Student: What is the starting design, and how does it sit?

Tutor: It is a nanobody against a copper-binding protein from an Acidobacteriota bacterium. Its structures and all binding effects are computed predictions rather than measurements.

Student: So these are the chains, each numbered sequentially.

Target: MGPPGYPPPVMNQPYPATGIVVLINRQEGWIEINHDEIKGLMPAMQMEFWVKDKALLDNAKAGDRVDFTIIETPKGEYLTELRRATSNSPSP

Nanobody: QVQLVESGGSLVQPGGSLRLSCAASGRIDDDYTMGWFRQAPGKEREFVAAIKLGTGSKNYADSAKGRFTLSRDNTKNTVYLQMNSLKPDDTAVYYCAAAETRSAYFYDGQKLYWGQGTQVTVSS

Tutor: Yes. CDR2 and nearby framework lie along the target strand at Met45 to Met47. CDR3 meets the target's proline-rich N-terminal loop, Glu72 and Glu77.

Student: What does the first round's mutation, binder Ser57 to Gln in CDR2, do? The serine grazes target Glu48.

Tutor: The modelled interface deteriorates. Glutamine reaches target Met47 and the Glu48 backbone, but several CDR3 contacts disappear, perhaps outweighing that gain. The starting design remains the template, our best so far.

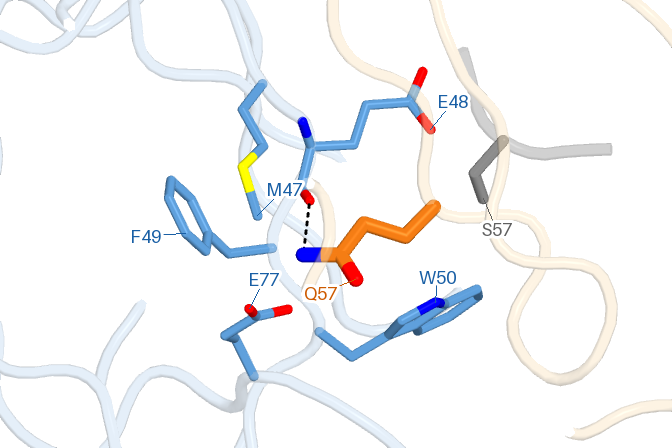
Ser57 to Gln near target Met47 and Glu48, with the old side chain gray, the new orange and target residues blue. Only one of the repeated predictions is pictured each time, with dashes for its possible hydrogen bonds; the description keeps to bonds found in a majority of the models.

Student: And binder Thr55 to Arg with Arg102 to Thr? Thr55 in CDR2 has no stable partner; Arg102 in CDR3 rests against target Lys75.

Tutor: The pair is expected to enhance affinity and enters the template. Arg55 lies against target Trp50 and hydrogen-bonds to Tyr78, while Thr102 touches target Met11 and Pro74 and bonds to Glu72. Either the new aromatic packing or removing a positive charge beside lysine could help.

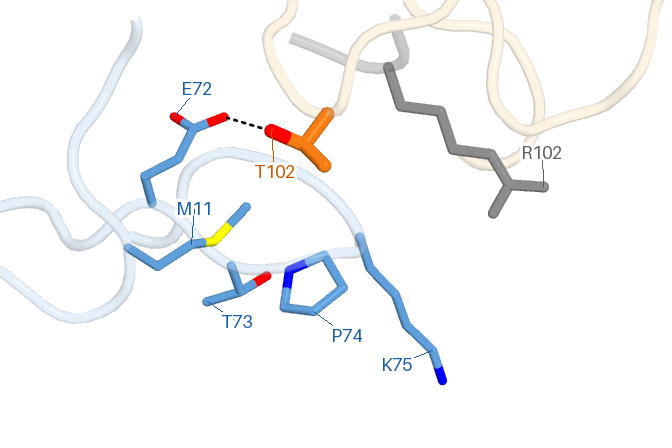
Arg102 to Thr near target Met11, Glu72, Pro74 and Lys75.

Student: What about binder Arg55 to Lys, beside target Trp50 and Tyr78, with CDR3's Tyr107 to Ser, over target Pro7 to Pro9?

Tutor: The modelled interface deteriorates, so neither stays. Lysine loses the Tyr78 hydrogen bond, and serine only skims the prolines. Both losses may matter.

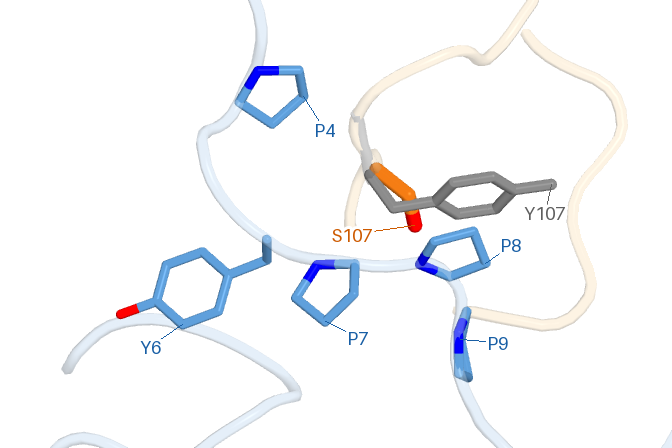
Tyr107 to Ser beside target Pro7, Pro8 and Pro9.

Student: Binder Lys58 in CDR2 lies against target Glu48, their backbones paired. What if Lys58 goes to Tyr?

Tutor: A large deterioration follows, and the model cannot place the nanobody reliably. Possibly this acidic spot suits a flexible positive chain better than a bulky ring.

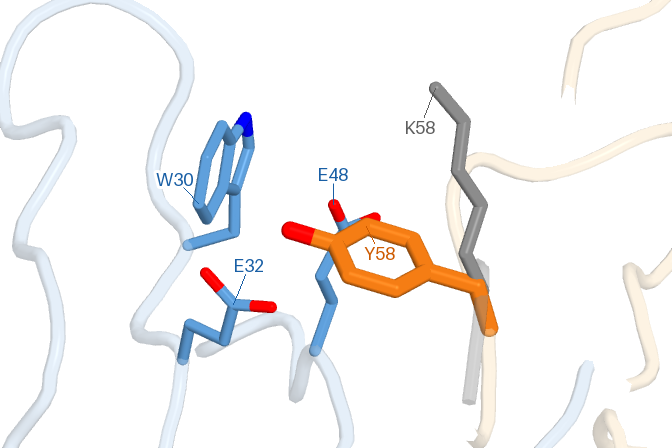
Lys58 to Tyr, overlaid on the earlier pose, near target Trp30, Glu32 and Glu48.

Student: Suppose binder Ser57 to Gln accompanies Asp108 to Ala in CDR3. Ser57 now hydrogen-bonds to target Trp50, and Asp108 to the backbone of target Gly5 and Tyr6.

Tutor: The modelled interface improves, and both join the template. Gln57 bonds to the target backbone at Glu48 and Glu77, Ala108 keeps the backbone pairing with Tyr6, and binder Lys58 gains a salt bridge to Glu48. Gln57 alone fared worse earlier, so its partner or the changed template may explain the difference.

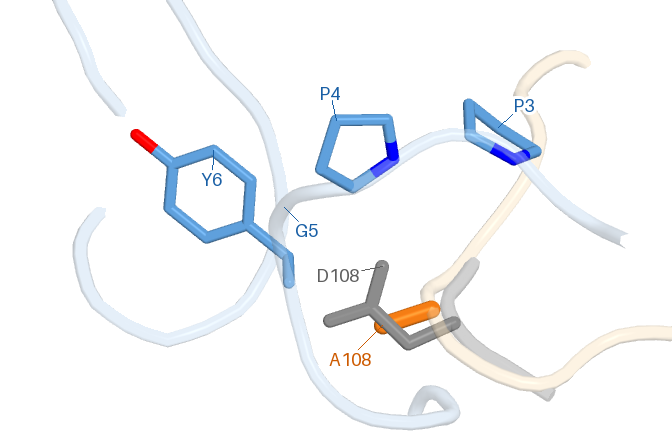
Asp108 to Ala beside target Gly5 and Tyr6.

Student: How about binder Tyr105 to Ile? This CDR3 ring covers target Met42, Pro43 and Met45.

Tutor: It is expected to enhance affinity and is carried forward. Isoleucine nestles among target Leu41, Met42, Met45 and Met47. A compact, branched hydrocarbon probably fits this greasy patch better than a flat phenol.

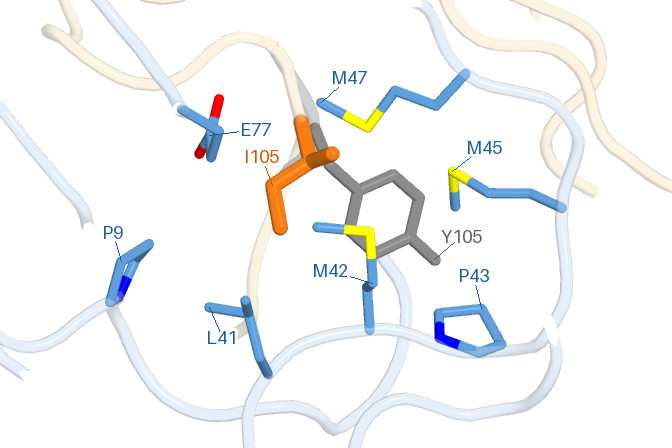
Tyr105 to Ile among target Leu41, Met42, Met45 and Met47.

Student: Take binder Arg55 to Tyr with Gln57 to His. Both touch target Trp50; Arg55 bonds to Tyr78, and Gln57 to the Glu48 and Glu77 backbones.

Tutor: The modelled interface deteriorates, leaving the template unchanged. Both rings touch Trp50, but those hydrogen bonds vanish, which suggests packing alone cannot replace them.

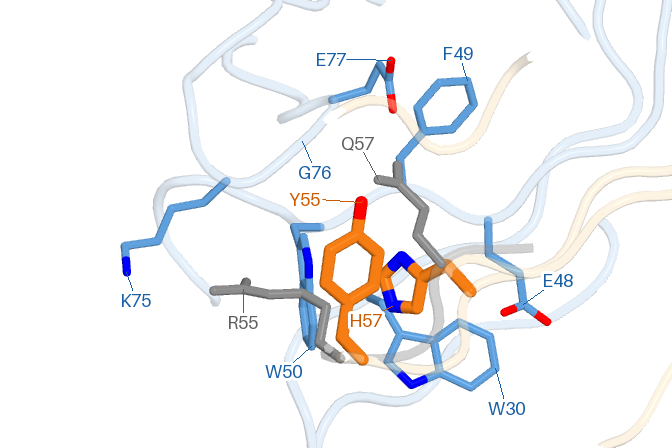
Gln57 to His and Arg55 to Tyr around target Glu48, Trp50 and Glu77.

Student: And binder Gly56 to Arg with Tyr107 to Lys? Gly56 in CDR2 brushes target Glu48, while Tyr107 rests on Pro8 and Pro9.

Tutor: These are expected to reduce affinity sharply. Arg56 forms a salt bridge with target Glu48, and Lys107 with Glu72 and Glu77. Yet the proline packing and binder Lys58's bridge are lost, plausibly a poor trade.

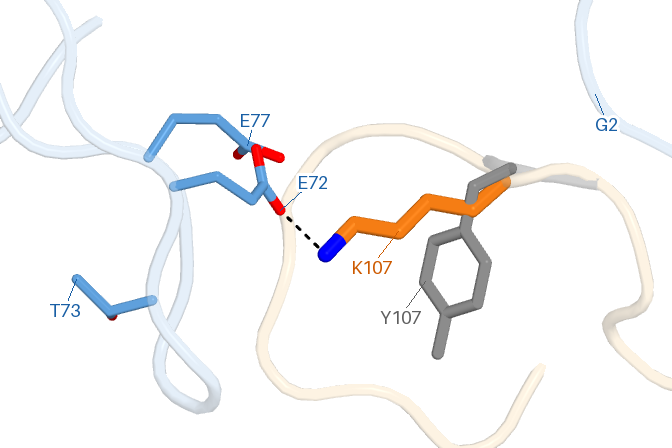
Tyr107 to Lys near target Glu72 and Glu77, with the old binder overlaid on the new pose.

Student: What of binder Ala104 to Asp with Tyr107 to Ile? Ala104's backbone, in CDR3, bonds to target Glu77; Tyr107 covers Pro8 and Pro9.

Tutor: The modelled interface deteriorates greatly. Asp104 puts negative charge beside Glu77, and Ile107 reaches only Pro9. Repulsion and thinner packing may both contribute.

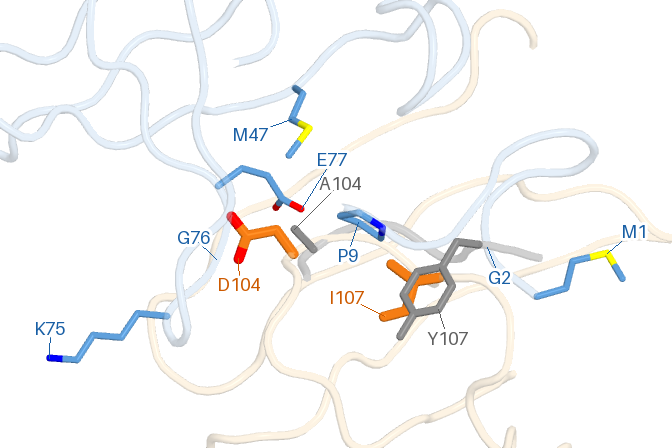
Tyr107 to Ile and Ala104 to Asp near target Pro9, Met47 and Glu77.

Student: Consider binder Gln57 to Ser with Ala104 to Ser. Both old residues bond to target Glu77, and Gln57 also spans Met47, Glu48 and Trp50.

Tutor: They are expected to reduce affinity. Ser104 adds a hydrogen bond to Glu77, but Ser57 only bonds to Trp50. Losing glutamine's reach is a possible cause.

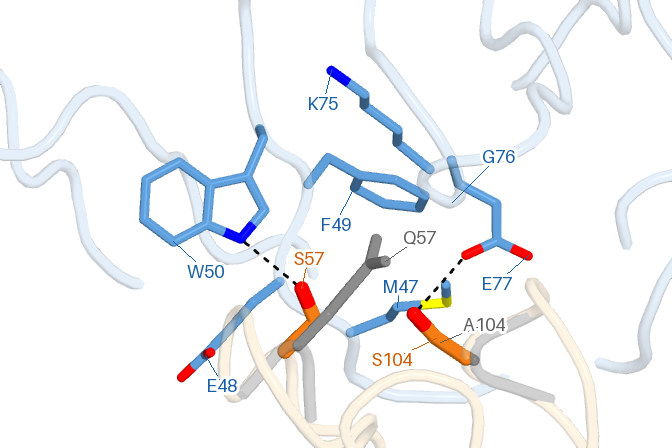
Gln57 to Ser and Ala104 to Ser near target Glu48, Trp50 and Glu77.

Student: And binder Lys58 to Arg with Ala104 to Leu, which engage target Glu48 and Glu77 respectively?

Tutor: Here the modelled interface deteriorates severely. Arg58 keeps the salt bridge but packs less, and Leu104 presses against target Met47, Phe49 and Glu77. Binder Arg55 and Thr102 lose hydrogen bonds, so the added bulk may displace both loops.

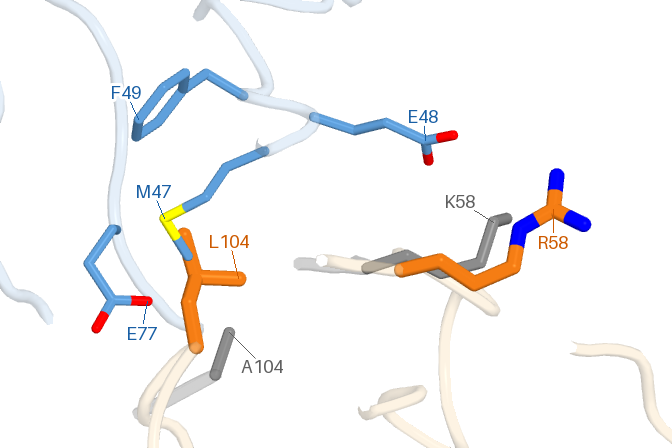
Lys58 to Arg and Ala104 to Leu near target Met47, Glu48, Phe49 and Glu77.

Student: What about binder Gln57 to Asp with CDR3's Phe106 to Gly? Gln57 links target Glu48 and Glu77; Phe106 only grazes Pro3 and Pro4.

Tutor: The pair is expected to reduce affinity greatly, and no dependable binding arrangement emerges. Aspartate might repel those glutamates, or glycine might loosen CDR3.

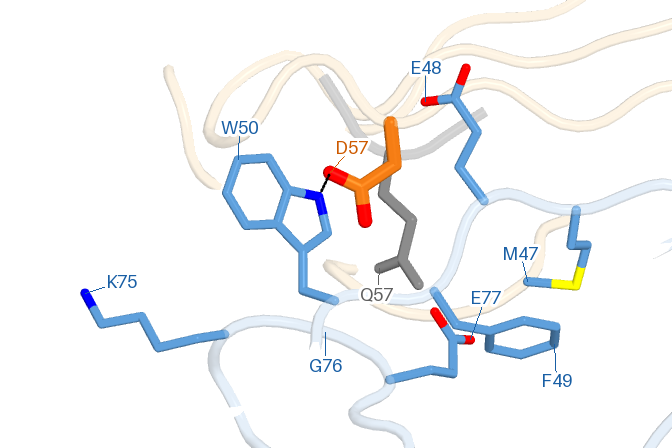
Gln57 to Asp near target Glu48, Trp50 and Glu77.

Student: How does binder Tyr107 to Asn fare alone, replacing the ring on target Pro8 and Pro9?

Tutor: The modelled interface deteriorates. Asparagine makes only glancing contact with that loop. Aromatic faces stack well on prolines, which likely explains the loss.

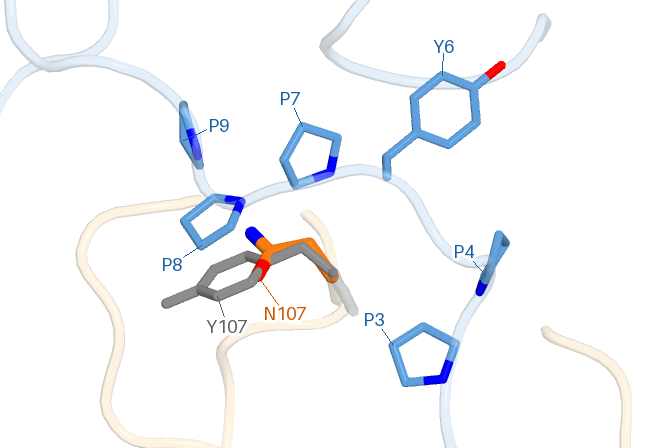
Tyr107 to Asn along the target loop from Pro3 to Pro9.

Student: And binder Gln110 to Asn in CDR3? It hardly meets target Pro3.

Tutor: That is expected to reduce affinity substantially. Asn110 has no lasting target partner, but the contacts do not explain so large an effect.

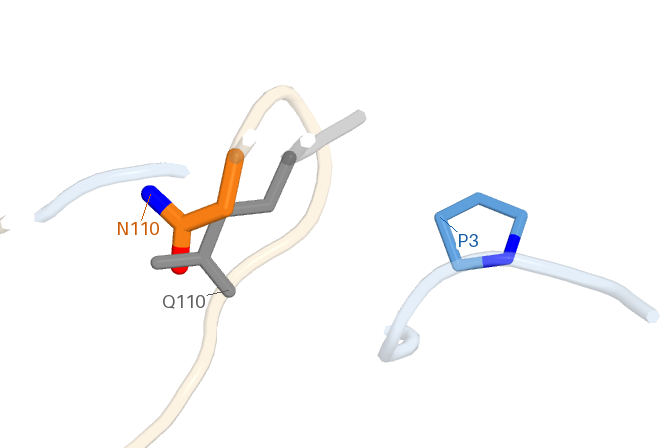
Gln110 to Asn near target Pro3.

Student: What does binder Gly56 to Arg do alone, from its faint contact with target Glu48?

Tutor: The modelled interface is essentially unchanged, and the template stays. Arg56 bridges to Glu48, while binder Gln57 loses its Trp50 packing, perhaps cancelling the gain. This implicates Lys107, alone or in combination, in the earlier pair's decline.

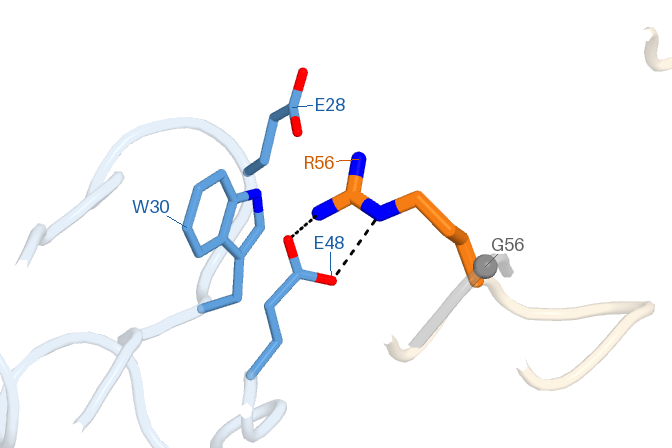
Gly56 to Arg near target Glu28, Trp30 and Glu48.

Student: And binder Thr102 to Gln with Ser103 to Lys in CDR3? Thr102 touches target Pro74 and pairs with Gly76's backbone; Ser103 bonds to Glu77.

Tutor: The modelled interface deteriorates steeply. Gln102 touches target Pro74 and Lys75, and Lys103 forms a salt bridge with Glu72, but binder Gln57 loses its bond to Glu77. Longer chains may crowd this turn.

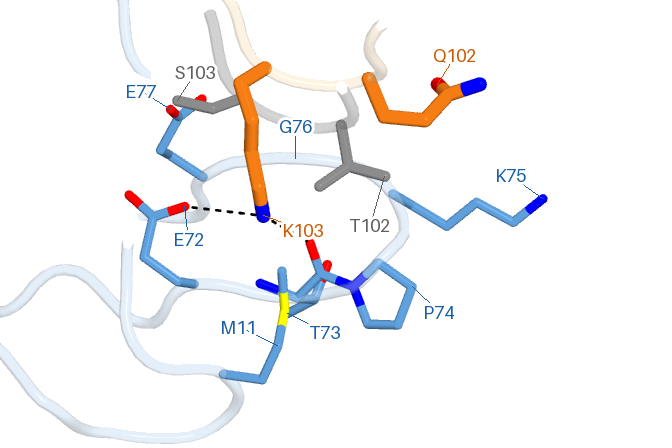
Ser103 to Lys and Thr102 to Gln near target Glu72, Pro74, Lys75 and Glu77.

Student: Which design is best overall?

Tutor: The template carrying Arg55, Gln57, Thr102, Ile105 and Ala108. Its modelled interface is confidently placed and far better than the starting one.

Final design: QVQLVESGGSLVQPGGSLRLSCAASGRIDDDYTMGWFRQAPGKEREFVAAIKLGRGQKNYADSAKGRFTLSRDNTKNTVYLQMNSLKPDDTAVYYCAAAETTSAIFYAGQKLYWGQGTQVTVSS

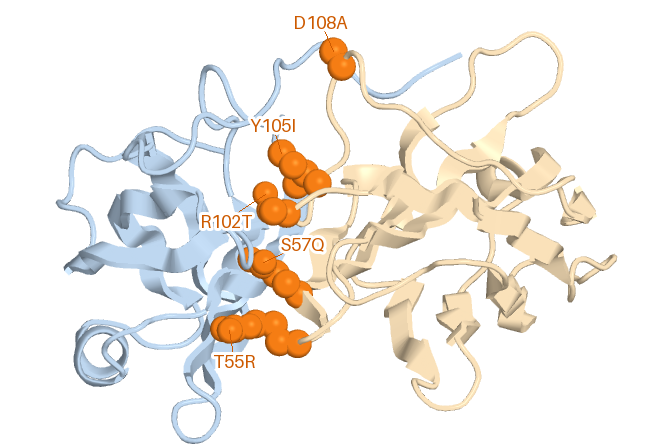
The whole final complex, with the target pale blue, the binder pale orange and changed side chains as orange spheres.

Student: What does this target want from a binder?

Tutor: The predictions favor a branched hydrophobe at binder 105 for the methionine patch, tyrosine at 107 for the prolines, and lysine at 58 beside target Glu48. Backbone pairing at binder 58, 60, 102 and 108 supports the interface. They also favor hydrogen-bonding Arg55 and Gln57 near target Trp50, and small, uncharged residues at binder 102 to 104 and 108, though these come from paired mutations. They argue against negative charge near target Glu48 or Glu77, shortening binder Gln110, and adding salt bridges at the expense of existing packing.